The binder covered a patch of β-strands on its target, a bacterial putative Se/S carrier protein-like domain-containing protein, and reached across to a neighbouring helix. This surface mixed aromatic and aliphatic side chains with polar groups available for hydrogen bonding.

Target sequence: MLFRSKKRTEDPGAGEASGLFLFDQVPDALWAERVLKSAGYEYALVAPPHHLRAGCDLAVAIPRVEHVGAERLLRDAGVPVRGWVDDPGSAAQPTELVTTVDFGGHLMVRAGNMKITVDKDTLVIVNTSGGGCPDIPYLNIELVGKRLDEVPRPKTLGYTLCGLMLDRAYEEACALLGVQPA

Starting minibinder, 63 residues: SKKAAQEFLYAQFPGEEYDKDDTELAEYRRETARLAKNGKVDEALALVKKFNPILYKVAIGKL

The two are predicted to dock like this:
């Protein structure tokens, strides 16, 4: 059963739909989040629709009525925003949908644009991949060749949201394969 | 089969944008995805062998 988030009572004339700030890079999206959070905005980190992606799989959703104020705030803070979309289509969720592909002997789990591929029998991580965060090469080096039950959590190895998203894929892989995550 | 290896390799890399990064690792990911998408499995495998021998061994096992 889904809980509705608690928020201020909406004005009958106010729009309920969210729009999206788009970014070229994950660090820019995280910067925007910090600025908006500090200023008290209601926001969510979401995956933008596929046709709006340009190398960054993160966007920041806010109520449409907050667009102009939020944009000014981000501009004044110096956050490089790629653009704004008034109507992204389907509602975006705060977390990415997790998907799985079974290759027989190997299981691939995707969380957002982050993917982990694991040998079902040995539990060895054979690959990680994902969007253009600066810590992706480090995450790949630290995880590939190790078992799910012997690696540190991707969220503790990484320092960007890519590490958090890879950690969600790691958790699901563990759950599907009956492994207790680290 | 070569088709199975192609599908496996392409699935390993996002079909989406690492194009902004100019590092050798970013080029490896982009080029491997492109080669696998276009059915150039042997060329994709050559790159994978260089950058991820573990994945390479899995991929050749699907041939």

In the binder's first helix, Phe8, Ala11 and Gln12 faced the strands around target Phe103, Thr117 and Asn127. Binder Leu25 touched target Pro137, while binder Asn52, Ile54, Leu55 and Val58 gathered around target Val126 and Asn127. All structures and binding effects here were predicted by a model, and experiments might show otherwise.

## Round 1: p.Gln12Ser

The first-helix mutation p.Gln12Ser was predicted to weaken binding, so the starting design remained the running best. Glutamine had rested against target Thr117 and hydrogen-bonded to it and to Asn127. Serine made only backbone hydrogen bonds, to target Asn127 and Ser129. Its side chain was probably too short to replace the amide.

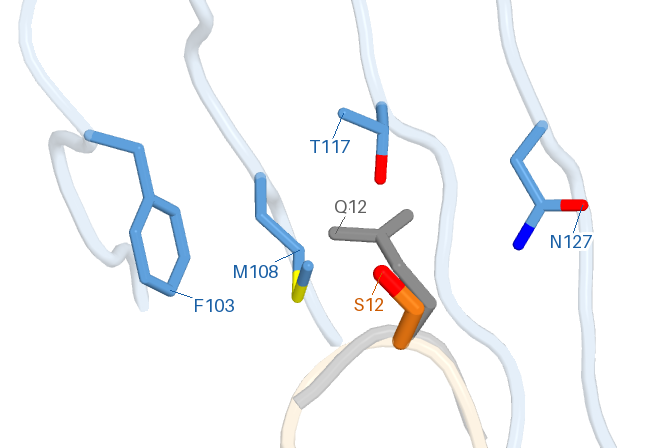
Binder p.Gln12Ser, with the old side chain gray, the new one orange, and target Phe103, Met108, Thr117 and Asn127 blue. Throughout, dashed lines are the polar contacts of just the one model drawn; some don't hold up in repeat predictions, and the text doesn't count them.

## Round 2: p.Glu17Lys

Reversing a loop charge with p.Glu17Lys left predicted binding about the same, and the mutation was not kept. Neither side chain engaged the target consistently, which may explain the indifference. A new bond between the backbones of binder Tyr18 and target Gly132 brought no evident benefit.

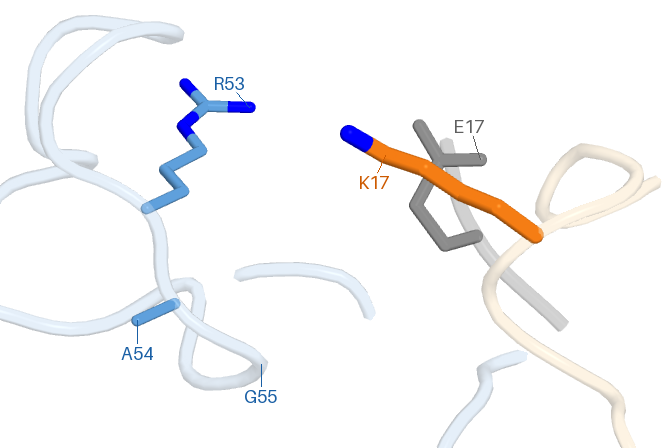
Binder p.Glu17Lys with target Arg53, Ala54 and Gly55.

## Round 3: p.Leu25Phe

In the second helix, p.Leu25Phe was predicted to strengthen binding and gave a new running best. Leucine had touched only Pro137 on the target helix, whereas phenylalanine also reached Ile136 and Asn140. The broad ring probably covered this surface more fully, and aromatic faces often sit well against proline. Binder Arg29 also gained a hydrogen bond to the backbone of target Gly130.

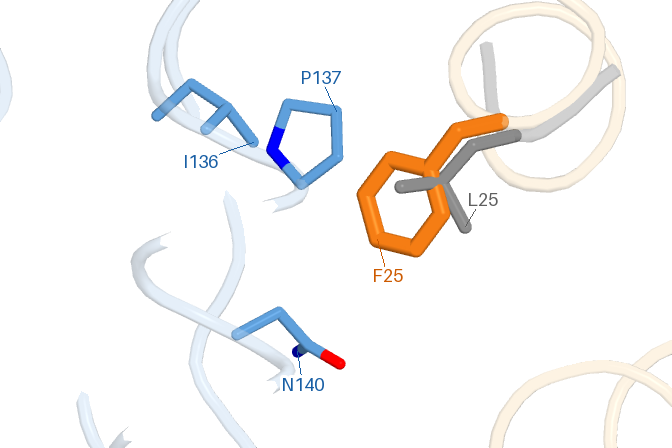
Binder p.Leu25Phe with target Ile136, Pro137 and Asn140.

## Round 4: p.Gln12Glu, p.Asp21Tyr, p.Leu55Ile

Together, p.Gln12Glu, p.Asp21Tyr and p.Leu55Ile were predicted to destabilize the complex greatly, and all were dropped. The variant could not be placed reliably, leaving its contacts unknown. Previously, binder Gln12 and Leu55 had both met target Asn127, while loop residue Asp21 had no lasting partner. Burying a charge at position 12 may have been costly, but the mutations' effects could not be separated.

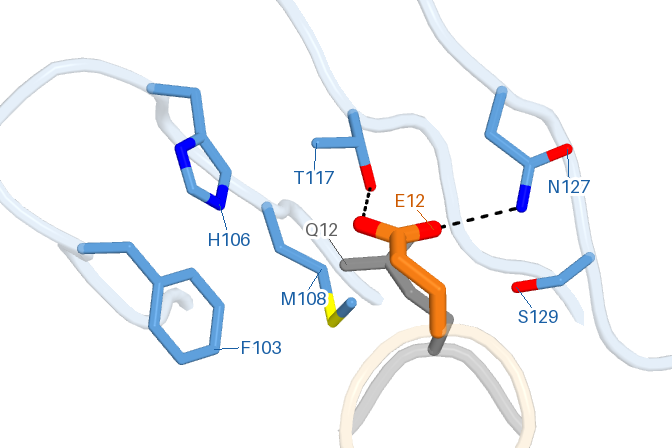
Binder p.Gln12Glu with target Phe103, Met108, Thr117, Asn127 and Ser129.

## Round 5: p.Ala11Leu, p.Phe13Ile, p.Glu16Asp

The variant carrying p.Ala11Leu, p.Phe13Ile and p.Glu16Asp was predicted to bind worse and was set aside. Leu11 still met target Phe103, and both it and Ile13, in the following loop, gained backbone hydrogen bonds to target Lys115. However, the shorter Asp16 lost glutamate's bond to the backbone of target Gly130, and binder Phe8 came away from target Thr117. These losses may have outweighed the gains, though no single mutation could be blamed.

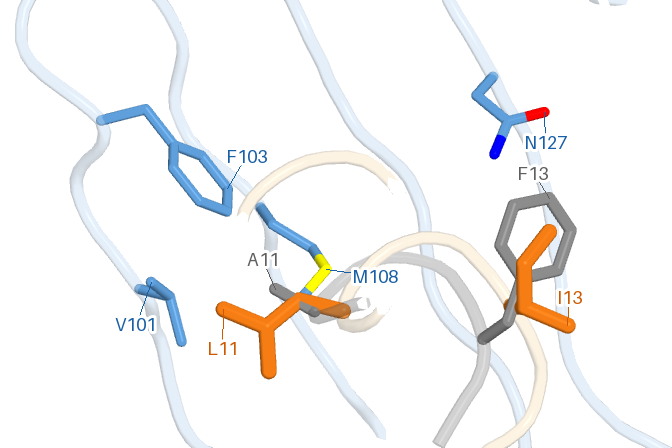
Binder p.Ala11Leu and p.Phe13Ile with target Val101, Phe103, Met108 and Asn127.

## Round 6: p.Gln12Lys

On its own, p.Gln12Lys was predicted to diminish binding sharply, and the running best stood. No trustworthy arrangement of the complex emerged. Glutamine's neutral amide had bonded to target Thr117 and Asn127, and a longer, charged side chain that cannot accept hydrogen bonds was plausibly a poor substitute.

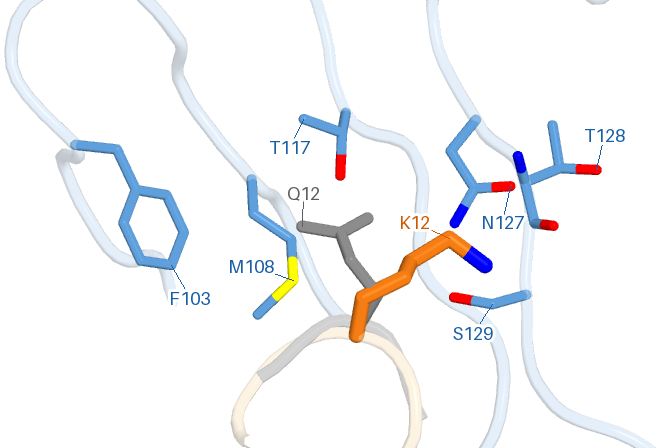
Binder p.Gln12Lys, laid onto the earlier design's pose, with target Phe103, Met108, Thr117 and Asn127.

## Round 7: p.Val58Pro

In the fourth helix, p.Val58Pro was predicted to weaken binding severely and was rejected. The contacts did not explain this: proline touched target His106 and Val126 as valine had, and binder Phe8 gained contact with that histidine. Proline lacks the backbone NH that helices use for hydrogen bonding, so strain within the binder was a possible cause.

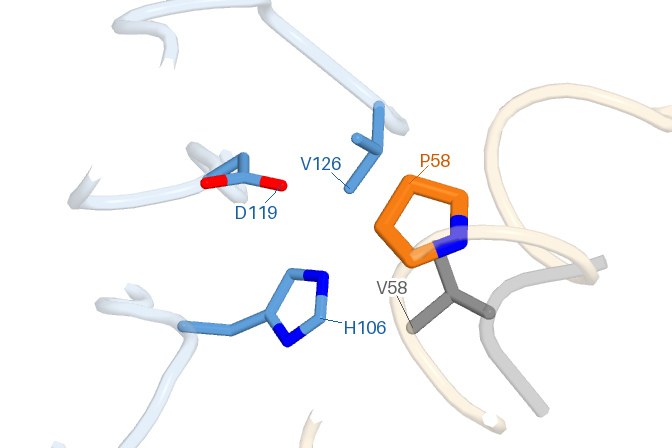
Binder p.Val58Pro with target His106, Asp119 and Val126.

## Round 8: p.Phe25Tyr

Adding a hydroxyl through p.Phe25Tyr made no appreciable difference to predicted binding, so Phe25 stayed. Tyrosine still lay against target Pro137 and Asn140 but lost Ile136. This suggested that having an aromatic ring mattered more than touching that isoleucine.

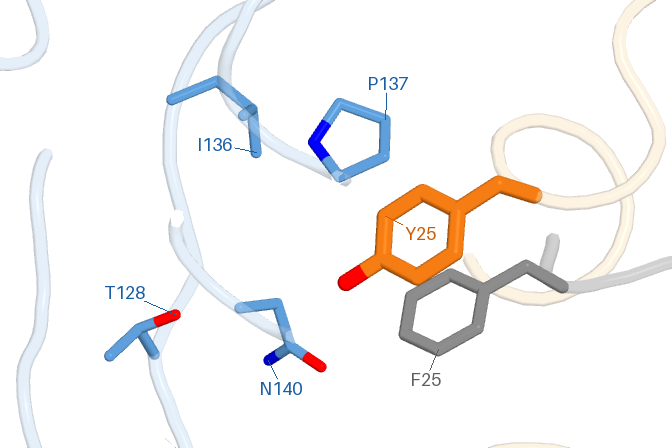
Binder p.Phe25Tyr with target Thr128, Ile136, Pro137 and Asn140.

## Round 9: p.Gln12Asn

Shortening the side chain with p.Gln12Asn was predicted to boost binding, and this variant became the running best. Asparagine kept the hydrogen bond to target Asn127 while giving up Thr117 and Ser129. Elsewhere, binder Ala11 gained a backbone bond to target Lys115 and binder Tyr18 settled against target Gly132, although binder Glu16 lost its bond to target Gly130. The shorter amide may have preserved a useful bond while letting its neighbours sit more favorably.

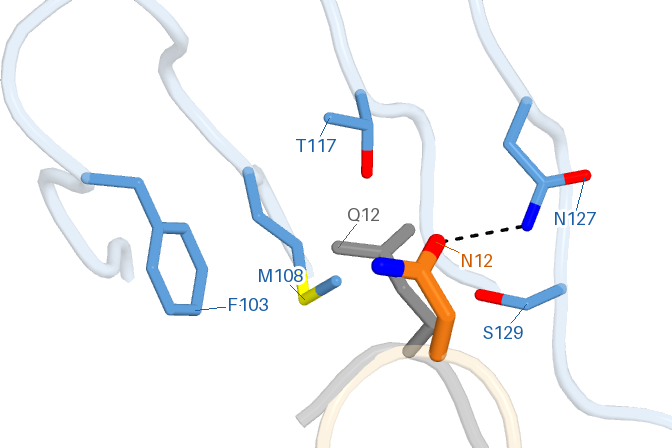
Binder p.Gln12Asn with target Phe103, Met108, Thr117, Asn127 and Ser129.

## Round 10: p.Asn12Gln, p.Glu24Ala, p.Arg29Met

The combination of p.Asn12Gln, p.Glu24Ala and p.Arg29Met was predicted to stabilize the complex further and was carried forward. The restored Gln12 regained target Thr117 and Ser129 and added a backbone bond to Asn127. In the second helix, Met29 traded arginine's bonds to the backbone of target Gly130 and Gly131 for packing against Ser129, while position 24 had no steady partner before or after.

The binder's loop also adjusted: its Phe13 made a backbone bond to target Lys115, its Pro14 met target Gly130, and its Tyr18 exchanged target Gly132 for Asn113. Because glutamine had fared worse than asparagine a round earlier, the second-helix mutations probably contributed, but neither was tested alone.

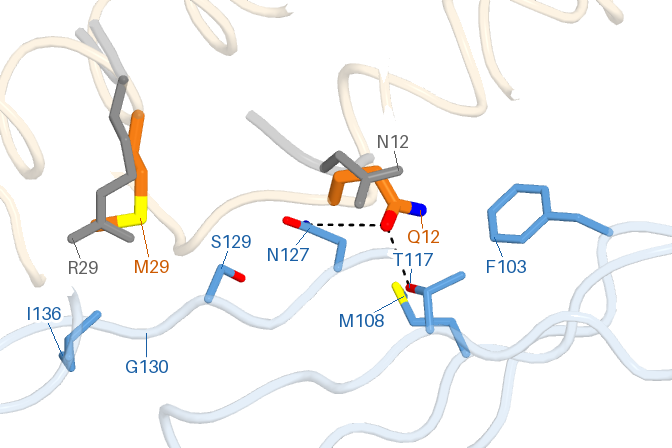
Binder p.Asn12Gln and p.Arg29Met with target Thr117, Asn127, Ser129, Gly130 and Ile136.

## Round 11: p.Lys62Arg

With p.Lys62Arg, near the end of the fourth helix, the design was predicted to bind about as well, and lysine was retained. It had only grazed target Phe103 and His106, whereas arginine lay against Phe103 and bonded to its backbone. Such bonds at an interface's rim compete with water, which may be why they added little.

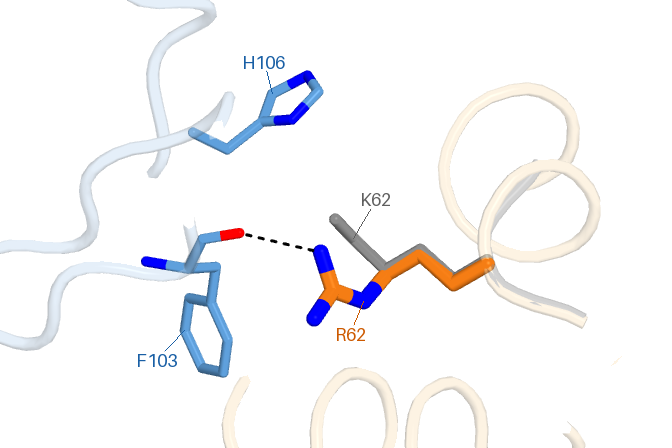
Binder p.Lys62Arg with target Phe103 and His106.

## Round 12: p.Phe25Leu

The reversion p.Phe25Leu was predicted to bind far worse, so phenylalanine stayed. Leucine kept target Pro137 and Asn140 but lost Ile136. The changes also spread: binder Met29 shifted from target Ser129 to Asn140, binder Tyr18 from target Asn113 to Gly130, and binder Phe8 left target Thr117. Since tyrosine had lost the isoleucine contact without penalty, the missing ring was the likelier cause, perhaps because its bulk helped seat the binder.

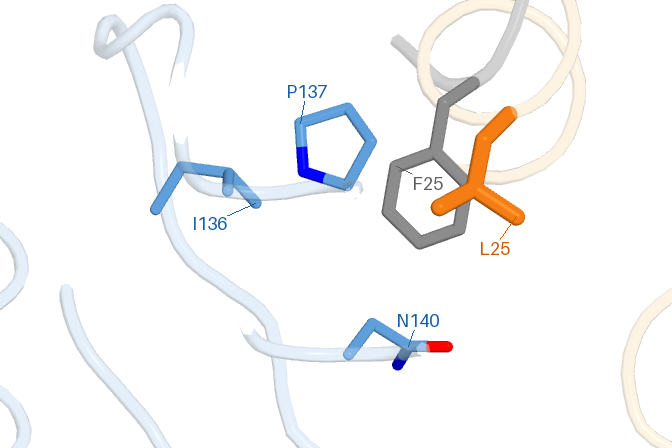
Binder p.Phe25Leu with target Ile136, Pro137 and Asn140.

## Round 13: p.Tyr18Glu

The loop mutation p.Tyr18Glu was predicted to leave binding essentially unchanged and was not adopted. Tyrosine had leaned on target Asn113 and Gly131, while glutamate merely brushed Gly131 and Gly132. The ring's contact with these target loops apparently contributed little.

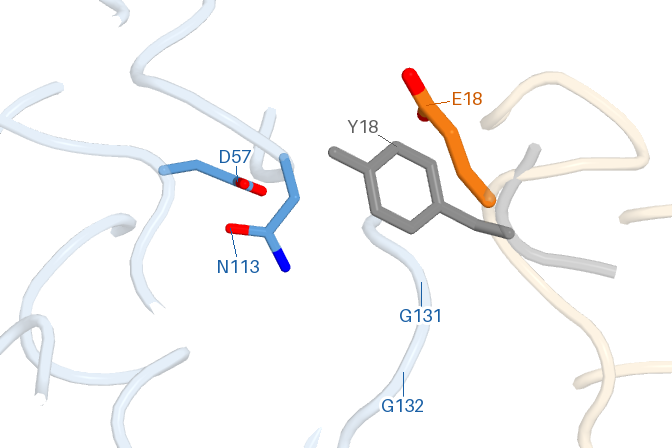
Binder p.Tyr18Glu with target Asp57, Asn113, Gly131 and Gly132.

## Round 14: p.Phe8Tyr

In the first helix, p.Phe8Tyr was predicted to diminish binding and was discarded. Tyrosine stayed against target Phe103 and gained a hydrogen bond to His106, but lost phenylalanine's contact with Thr117. Accommodating the hydroxyl may have displaced the ring, at a cost the new bond did not repay.

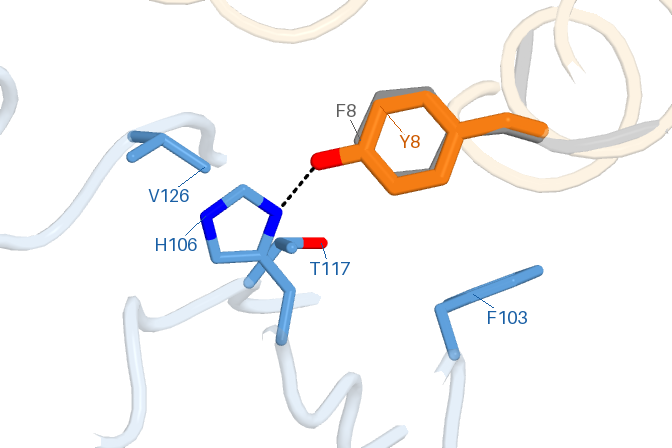
Binder p.Phe8Tyr with target Phe103, His106, Thr117 and Val126.

## Round 15: p.Phe8Met

At the same position, p.Phe8Met was predicted to destabilize the complex, leaving the running best unchanged. Methionine reached target Phe103 but not Thr117. Binder Gln12 lost its backbone bond to target Asn127 and binder Tyr18 left target Asn113, although binder Phe13 picked up target Ser129. Both replacements for Phe8 had now lost the threonine contact, suggesting that a plain, rigid ring fitted this spot better.

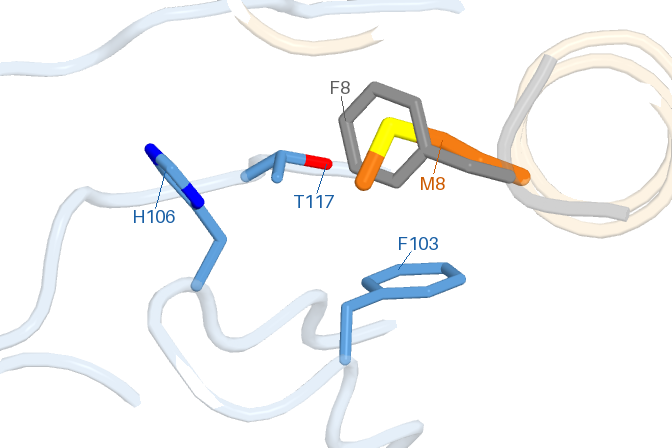
Binder p.Phe8Met with target Phe103, His106 and Thr117.

## Round 16: p.Leu55Tyr

Enlarging a fourth-helix residue with p.Leu55Tyr was predicted to weaken binding greatly, and leucine was kept. Tyrosine still touched target Asn127, but binder Gln12 lost its backbone bond to that residue and its whole grip on target Thr117. The larger side chain may have crowded the centre of the interface. New contacts from binder Tyr18 to target Arg53 and from binder Met29 to target Gly130 evidently did not compensate.

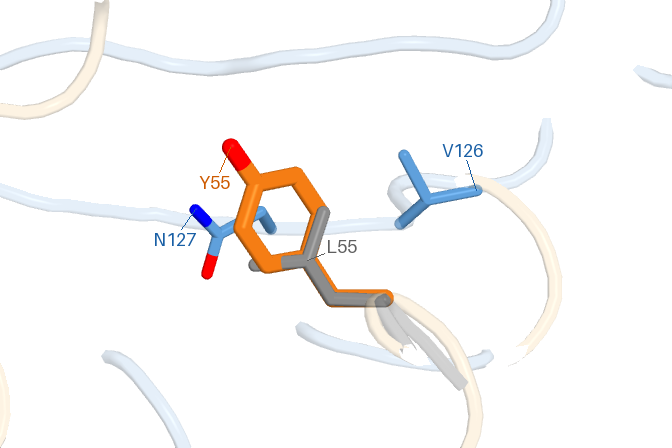
Binder p.Leu55Tyr with target Val126 and Asn127.

## Round 17: p.Pro14Tyr, p.Tyr18Leu, p.Leu55Met

A design combining p.Pro14Tyr, p.Tyr18Leu and p.Leu55Met was predicted to bind worse and went no further. Met55 preserved the contact with target Asn127, but Tyr14 no longer met target Gly130 and Leu18 found no regular partner. Target Lys115 exchanged its bonds to the backbone of binder Ala11 and Phe13 for a backbone bond with Tyr14 and a salt bridge with Glu16. Binder Gln12 also lost its backbone bond to target Asn127. Removing proline may have loosened the loop, though that mutation was never isolated.

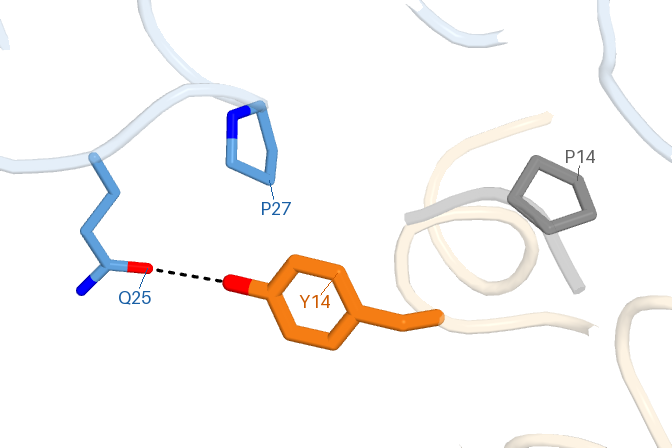
Binder p.Pro14Tyr, with the old binder laid onto the new pose, and target Gln25 and Pro27.

## Round 18: p.Gln12Leu

The nonpolar replacement p.Gln12Leu was predicted to diminish binding and was not kept. Leucine nestled among target Phe103, Met108, Thr117 and Asn127 but could not make glutamine's side-chain hydrogen bonds. Meanwhile binder Phe8 lost target Thr117, and binder Ala11 lost target Met108. Leucine seemed to take over its neighbours' packing while leaving polar target groups unpaired.

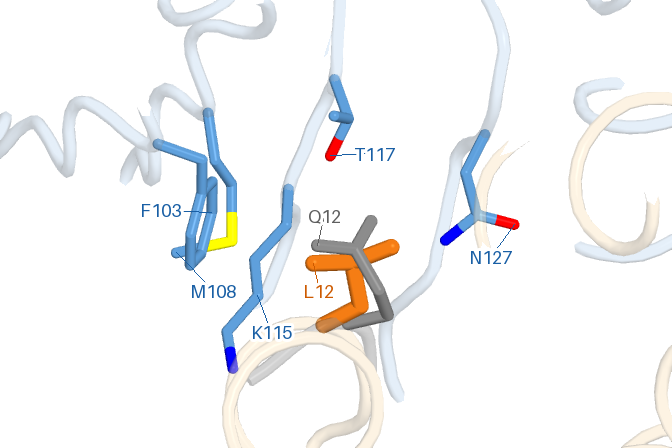
Binder p.Gln12Leu with target Phe103, Met108, Lys115, Thr117 and Asn127.

## The final design

The overall best design came from round 10 and was predicted to bind far better than the start. It carried p.Glu24Ala, p.Leu25Phe and p.Arg29Met, with position 12 back at glutamine, and its interface was modelled with confidence.

Final sequence: SKKAAQEFLYAQFPGEEYDKDDTAFAEYMRETARLAKNGKVDEALALVKKFNPILYKVAIGKL

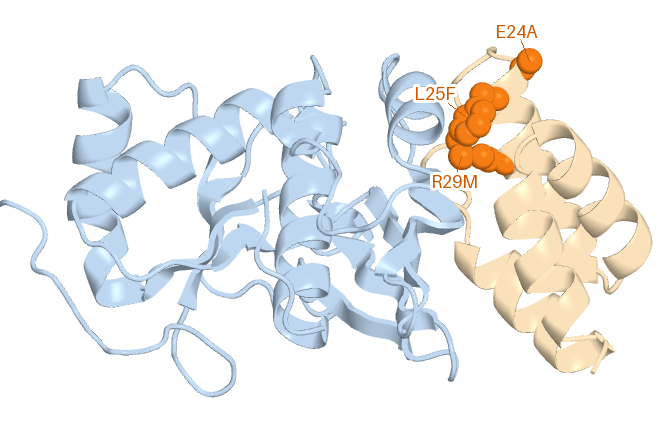
The final complex, with the target pale blue, the binder pale orange, and the side chains from p.Glu24Ala, p.Leu25Phe and p.Arg29Met as orange spheres.

## What the predictions favored

On the target's strands, the predictions favored a neutral amide at binder position 12, glutamine or asparagine, hydrogen-bonded to target Asn127. Beside it they preferred phenylalanine at position 8, spanning target Phe103 and Thr117. Against the target helix around Pro137, they favored an aromatic ring at position 25, with phenylalanine and tyrosine about equal. Binder Ala24 and Met29 were supported only as part of a combination.

Binder Leu55 and Val58 supplied compact aliphatic packing around target Val126 and Asn127. Binder Asn52 and Ile54 completed that patch but were never varied, and the backbone of binder Ala11 and Phe13 held target Lys115.

The predictions argued against serine, leucine or lysine at position 12, and possibly glutamate, as well as tyrosine or methionine at 8, leucine at 25, tyrosine at 55 and proline at 58. Single mutations at 17, 18 and 62 made little difference. Extra contacts at the edges generally counted for less than a paired amide at the centre with well-fitted rings on either side.